# Redesigning a three-helix minibinder against a nitrite/sulfite reductase domain

The target is the nitrite/sulfite reductase ferredoxin-like domain-containing protein from Mesorhizobium, or possibly one domain of it. Every structure and every effect on binding described here comes from a structure prediction model's scoring of the interface; nothing has been measured.

Target: MDRHETFDRDRVQASIARFAGQVERRLAGEITEEQFRPLRRANGVSLELHSYRLRIGVPEGALDASQLRMLAHVARRYDKGYCHFTTHGFVEFHWPSLIDIPAILTDLATVRMQAVEVSDDGPSGDGSARHLDDSGAVTISLVAAGGMPGAISAGQLEAVADLAERYGSGEVRAGYGQTLILPNLAPAALTAVHAALAAIGLAKANPADTLSRSIPQPSREPFHVDEAKAA

The binder is an 88-residue minibinder.

Starting design: MPNDKIRRRERRLQNIADALWEAFQSFFQEQRRNGNLNIDLDEFEEKFEDFKESFLKKYPDEEEKKEVEEDMEELFKEFMDWIRRYFQ

In the starting model, helices 1 and 3 of the binder hold the target between them. On helix 1, L13 and Q14 meet the target's H50, D18 and E22 form salt bridges with its K80, and W21, F24, Q25 and F28 cover its M148 and neighboring residues. On helix 3, F79 and W82 rest on the target's L49, R85 pairs with its E48, and Y86 and F87 lie over M148 and P149. Each design below is compared with the incumbent, the best design so far.

## D18G/R32L

Both substitutions fall on helix 1. D18 forms a salt bridge with the target's K80, and R32 hydrogen-bonds to the backbone of its V143. G18 has no side chain, and L32 is greasy and uncharged.

The design is predicted to bind far more weakly, and the incumbent stays. The model no longer places the binder with confidence, so no new contacts can be read. Losing the negative charge opposite K80 may contribute, but the two changes can't be separated.

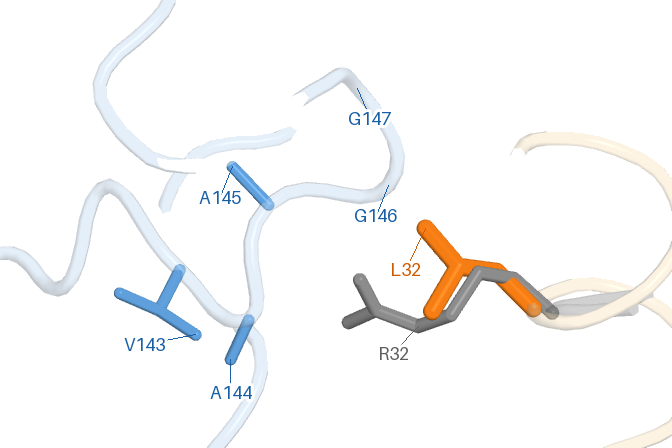
Close-up of R32L, old side chain gray and new one orange, near the target's V143, A144, A145, G146 and G147 in blue. In every panel, a dashed line is a polar contact in that particular model; the text goes by what most predictions agree on, which may be fewer bonds.

## Q14A

Q14, on helix 1, lies against the target's H50 and hydrogen-bonds to its backbone. Alanine keeps only a small nonpolar stub.

This substitution is predicted to strengthen binding, and Q14A is carried forward. A14 still touches H50, while the binder shifts: E10 gains a hydrogen bond to H50, and R32 loses its bond to the backbone of V143. A likely reason is that the smaller side chain lets the helix settle differently around H50.

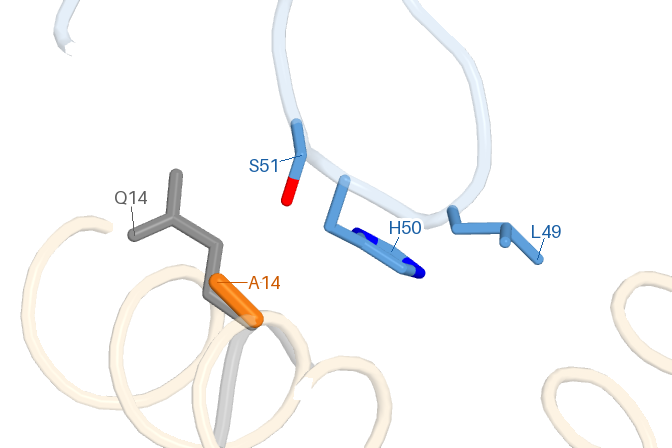
Close-up of Q14A, with the target's L49, H50 and S51.

## N15E/R85Y

N15, on helix 1, only grazes the target's V225 and D226. R85, on helix 3, forms a salt bridge with E48. The design puts an acid at the first position and an uncharged aromatic at the second.

The predicted effect is strongly negative, and the incumbent is kept. Confidence in the binder's placement is lost. Y85 cannot replace arginine's positive charge opposite E48, which probably hurts, though N15E may share the blame.

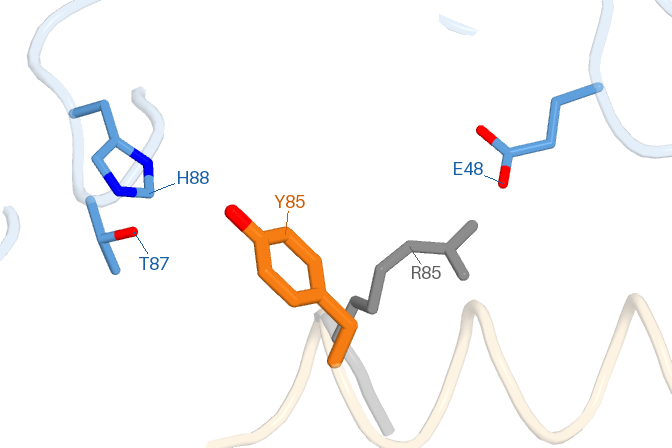
Close-up of R85Y, with the target's E48, T87 and H88.

## E10D/L13D

These two helix 1 positions both address the target's H50: E10 through a hydrogen bond, L13 through nonpolar contact. E10D keeps the charge on a shorter side chain, while L13D swaps a greasy side chain for a charged one.

The design scores far below the incumbent, which remains in place. No dependable arrangement emerges from the model. The loss of L13's nonpolar surface is a plausible cause, but the pairing leaves the shortened acid under suspicion too.

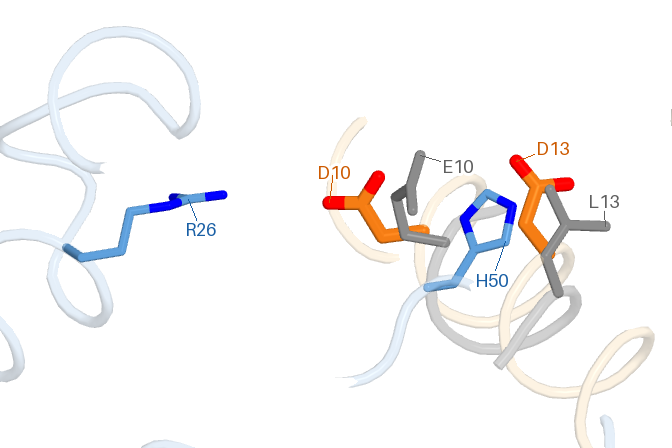
Close-up of E10D and L13D, with the target's R26 and H50.

## Q31L/E78D

Q31, near the end of helix 1, has a marginal contact with the target's P216. E78, on helix 3, rests against L49. The first substitution trades a polar side chain for a nonpolar one; the second shortens an acid without changing its charge.

Affinity is expected to fall sharply, so neither change is kept. The model is unsure where the binder sits. The modest contacts of the old residues don't explain so large a drop.

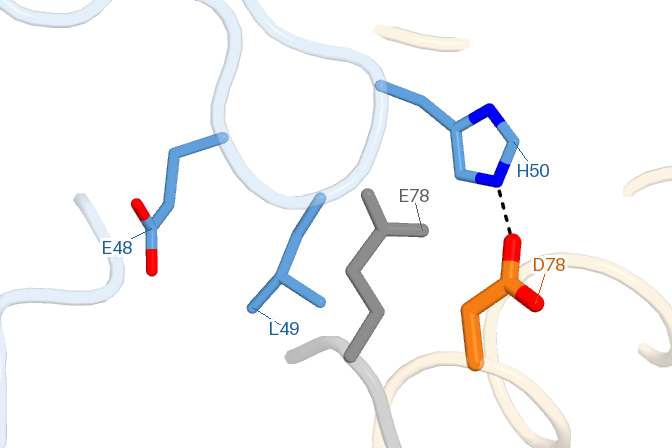
Close-up of E78D, with the target's E48, L49 and H50.

## E10A/I16V

E10 hydrogen-bonds to the target's H50, and I16, also on helix 1, just brushes V225. Alanine removes the acid altogether, while valine trims a nonpolar side chain slightly.

This design is predicted to bind much more weakly, and the incumbent stands. Its interface can't be read reliably. A10 has no polar group to offer H50, a reasonable explanation, but I16V is not ruled out.

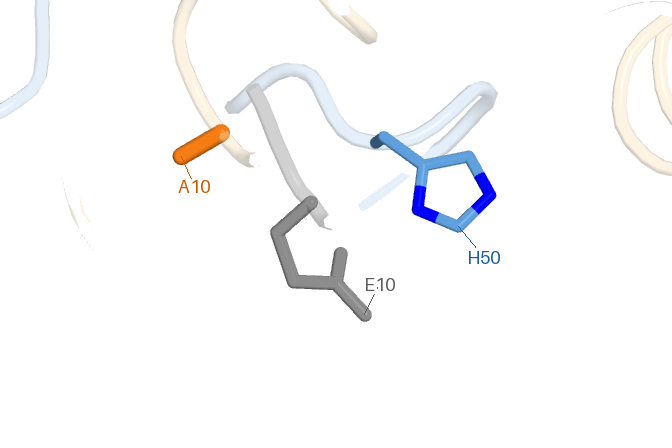
Close-up of E10A, with the target's H50.

## W21L/N36D

W21, on helix 1, touches the target's K80, Y82, W95 and M148 and hydrogen-bonds to Y82. N36, in the loop after helix 1, has only a slight contact with P216. Leucine is nonpolar but smaller than tryptophan; aspartate brings a negative charge to the loop.

The predicted effect is negative and large, leaving the incumbent unchanged. The model finds no trustworthy placement. Leucine offers neither the broad aromatic surface nor the hydrogen bond, which may account for much of the loss, though N36D changes alongside it.

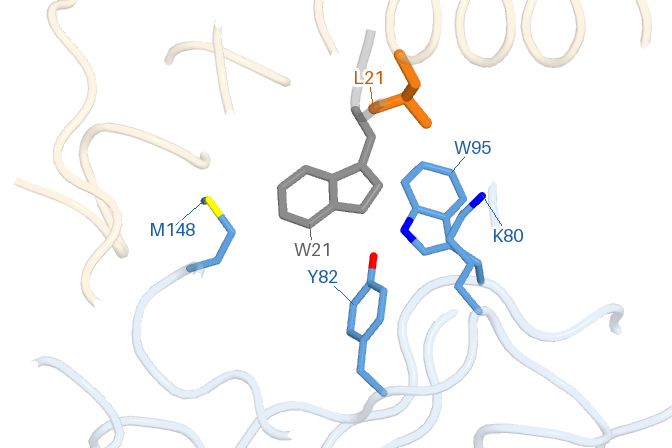
Close-up of W21L, with the target's K80, Y82, W95 and M148.

## A23L/S54E

A23, on helix 1, contacts the target's F223. S54, on helix 2, has no lasting contact with the target. Here one small side chain becomes a larger nonpolar one, and the other becomes an acid.

The design is predicted to bind more tightly than the incumbent, so A23L and S54E join Q14A. Neither new side chain makes a steady contact with the target. Instead the binder shifts, and R32 now hydrogen-bonds to the backbones of V143, A144 and A145. Those bonds may help, but the model doesn't show which substitution brings them about.

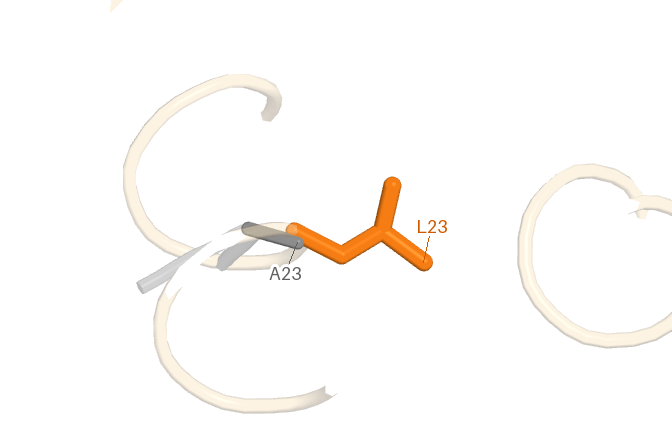
Close-up of A23L, with no target residue close enough to be drawn.

## E45Q

E45 lies on helix 2 and has no steady contact with the target. Glutamine is similar in size but lacks the negative charge.

On its own, this substitution is predicted to weaken binding greatly, and it is dropped. The binder's placement becomes uncertain. With no direct contact to lose, the interface offers no explanation.

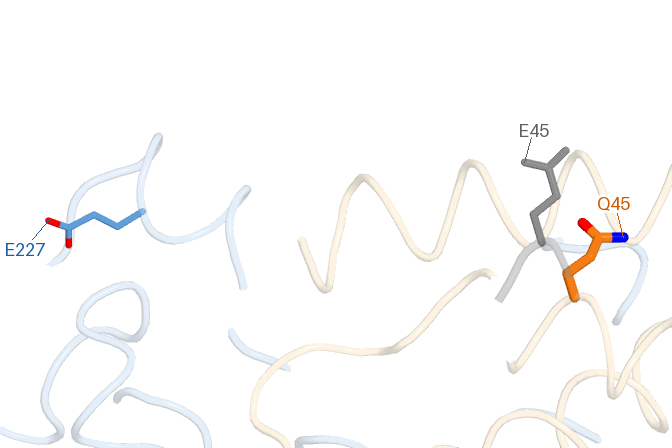
Close-up of E45Q, with the target's E227.

## S26Y/K58R

S26, on helix 1, and K58, on helix 2, both lack steady target contacts. Tyrosine is far bulkier than serine, whereas arginine preserves lysine's positive charge.

The design scores below the incumbent, a plain loss rather than a collapse, and the incumbent stays. The new residues don't reach the target either. The binder moves, and R32 keeps its bond to the V143 backbone but loses those to A144 and A145. That fits the weaker prediction without showing which change is responsible.

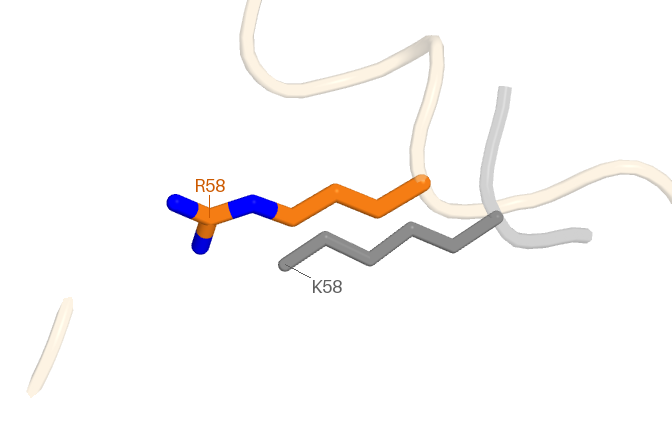
Close-up of K58R, with no target residue close enough to be drawn.

## L13F/E22Q

L13 makes nonpolar contact with the target's H50, and E22, two turns or so along helix 1, forms a salt bridge with K80. Phenylalanine is still nonpolar but larger and aromatic; glutamine is nearly the size of glutamate but neutral.

Binding is predicted to be far weaker, and both substitutions are set aside. The modelled interface is too uncertain to interpret. Loss of the charge facing K80 is a likely contributor, though the bulkier F13 could matter as well.

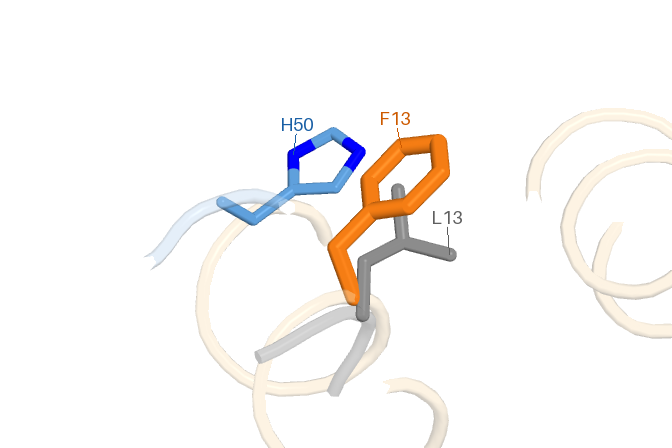
Close-up of L13F, with the target's H50.

## F44L/F87Y

F44, on helix 2, has no steady contact with the target. F87, on helix 3, lies against M148, P149 and F223. Leucine replaces one aromatic ring with a smaller nonpolar group, and tyrosine adds a hydroxyl to the other.

The design is predicted to bind much more weakly than the incumbent, which is retained. No clear set of contacts survives. A polar hydroxyl may suit F87's nonpolar surroundings poorly, but F44L could equally be at fault.

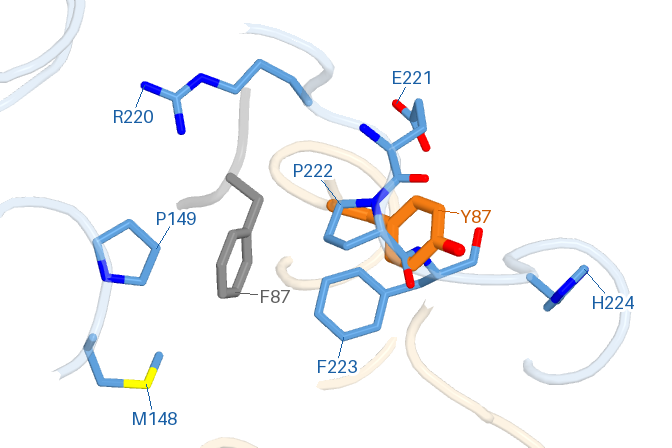
Close-up of F87Y, with the target's M148, P149, R220, E221, P222, F223 and H224.

## E22I/E78K

E22 again faces the target's K80 through a salt bridge, while E78 now has only light contact with L49 and H50. Isoleucine is nonpolar, and lysine reverses the charge at position 78.

Affinity is expected to drop steeply, and the incumbent holds. The model can't settle the binder on the target. I22 gives K80 no opposite charge, which probably costs something, but E78K cannot be excluded.

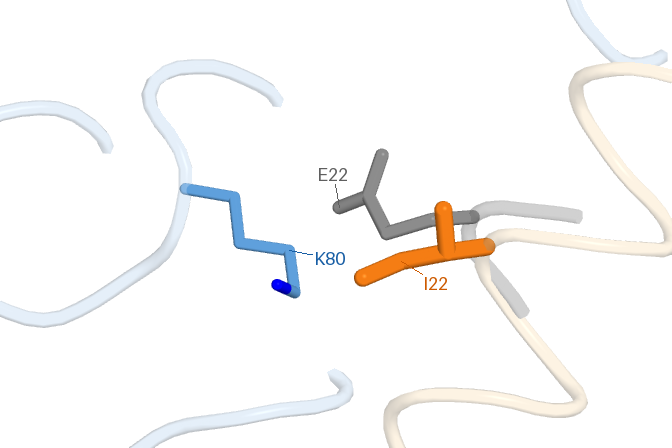
Close-up of E22I, with the target's K80.

## N3R/Q25V

N3, near the start of helix 1, has no steady target contact. Q25, farther along, hydrogen-bonds to the target's Y82 and touches M148. Arginine adds a positive charge; valine is nonpolar and cannot make a side-chain hydrogen bond.

The design is predicted to bind more tightly, and both substitutions are carried forward with Q14A, A23L and S54E. V25 still covers M148 but gives up the bond to Y82. R3 stays clear of the target, and R32 loses its bond to the V143 backbone. A nonpolar side chain plausibly suits M148 better, although N3R may provide some or all of the gain.

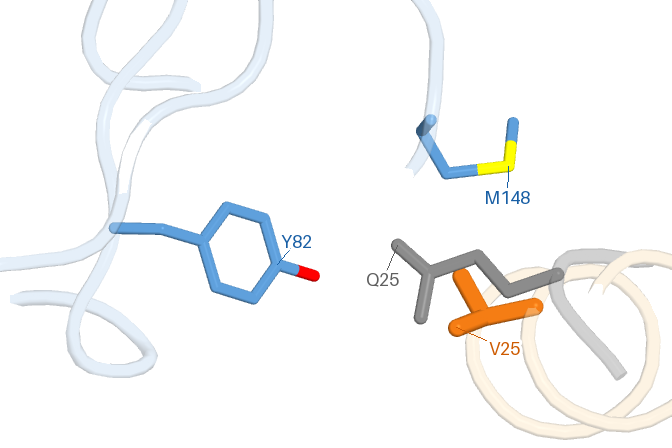
Close-up of Q25V, with the target's Y82 and M148.

## E78D

This substitution, seen earlier beside Q31L, now stands alone. E78 lightly touches the target's L49 and H50. Aspartate has the same charge on a shorter side chain.

The design scores far below the incumbent and is not adopted. This time the contacts can be read: D78 grazes L49 alone, and R7 gains a hydrogen bond to the backbone of the target's L27 as the binder shifts. The shorter reach may explain the lost touch on H50, but so small a change hardly accounts for the size of the drop.

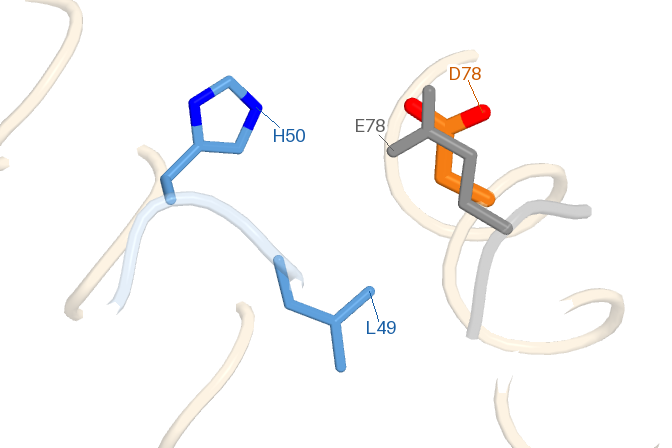
Close-up of E78D, with the target's L49 and H50.

## Y86F

Y86, on helix 3, lies against the target's H84, H94, M148 and P149, and hydrogen-bonds to H84 and to the backbone of P149. Phenylalanine keeps the ring and removes the hydroxyl.

The predicted effect is neutral: binding is about the same, and the incumbent stays. F86 retains all four packing contacts but loses both hydrogen bonds, while V25 loses its contact with M148. The retained aromatic surface probably carries most of this residue's value in the model.

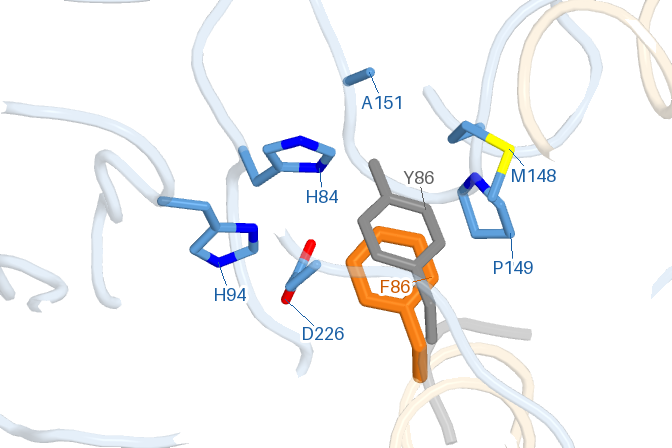
Close-up of Y86F, with the target's H84, H94, M148, P149, A151 and D226.

## The final design

The best design overall carries N3R, Q14A, A23L, Q25V and S54E. It is predicted to bind far more tightly than the starting design, with a confidently modelled interface.

Final design: MPRDKIRRRERRLANIADALWELFVSFFQEQRRNGNLNIDLDEFEEKFEDFKEEFLKKYPDEEEKKEVEEDMEELFKEFMDWIRRYFQ

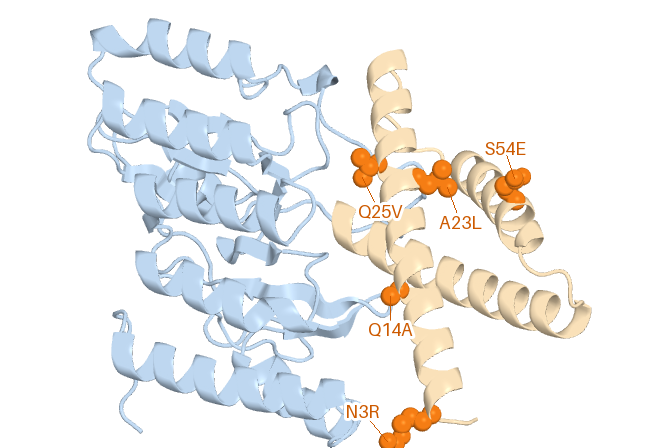
The whole final complex, target pale blue and binder pale orange, with side chains that differ from the start shown as orange spheres.

## What this target wants from a binder

The predictions favor a largely nonpolar, aromatic core framed by well-placed charges. W21, F24, V25, F28, Y86 and F87 gather around the target's M148 and its neighbors. Position 86 needs an aromatic ring, but its hydroxyl appears dispensable. W21L and F87Y both accompany large predicted losses, though each has a partner substitution.

Around H50, the predictions favor a small residue at 14, the clearest single gain. Leucine at 13 and glutamate at 10 look worth keeping, since every design that alters them fares far worse, always with two changes at once. The same caution applies to the charges: acids at 18 and 22 suit K80, and arginine at 85 suits E48.

Residues outside the contacts deserve care too. E45Q and E78D each bring a large predicted loss alone, for reasons the contacts don't reveal. Nor is every hydrogen bond worth defending: R32's backbone bonds come and go even among the designs that improve. The safest course is to preserve the aromatic core and the paired charges, and to test changes elsewhere one at a time.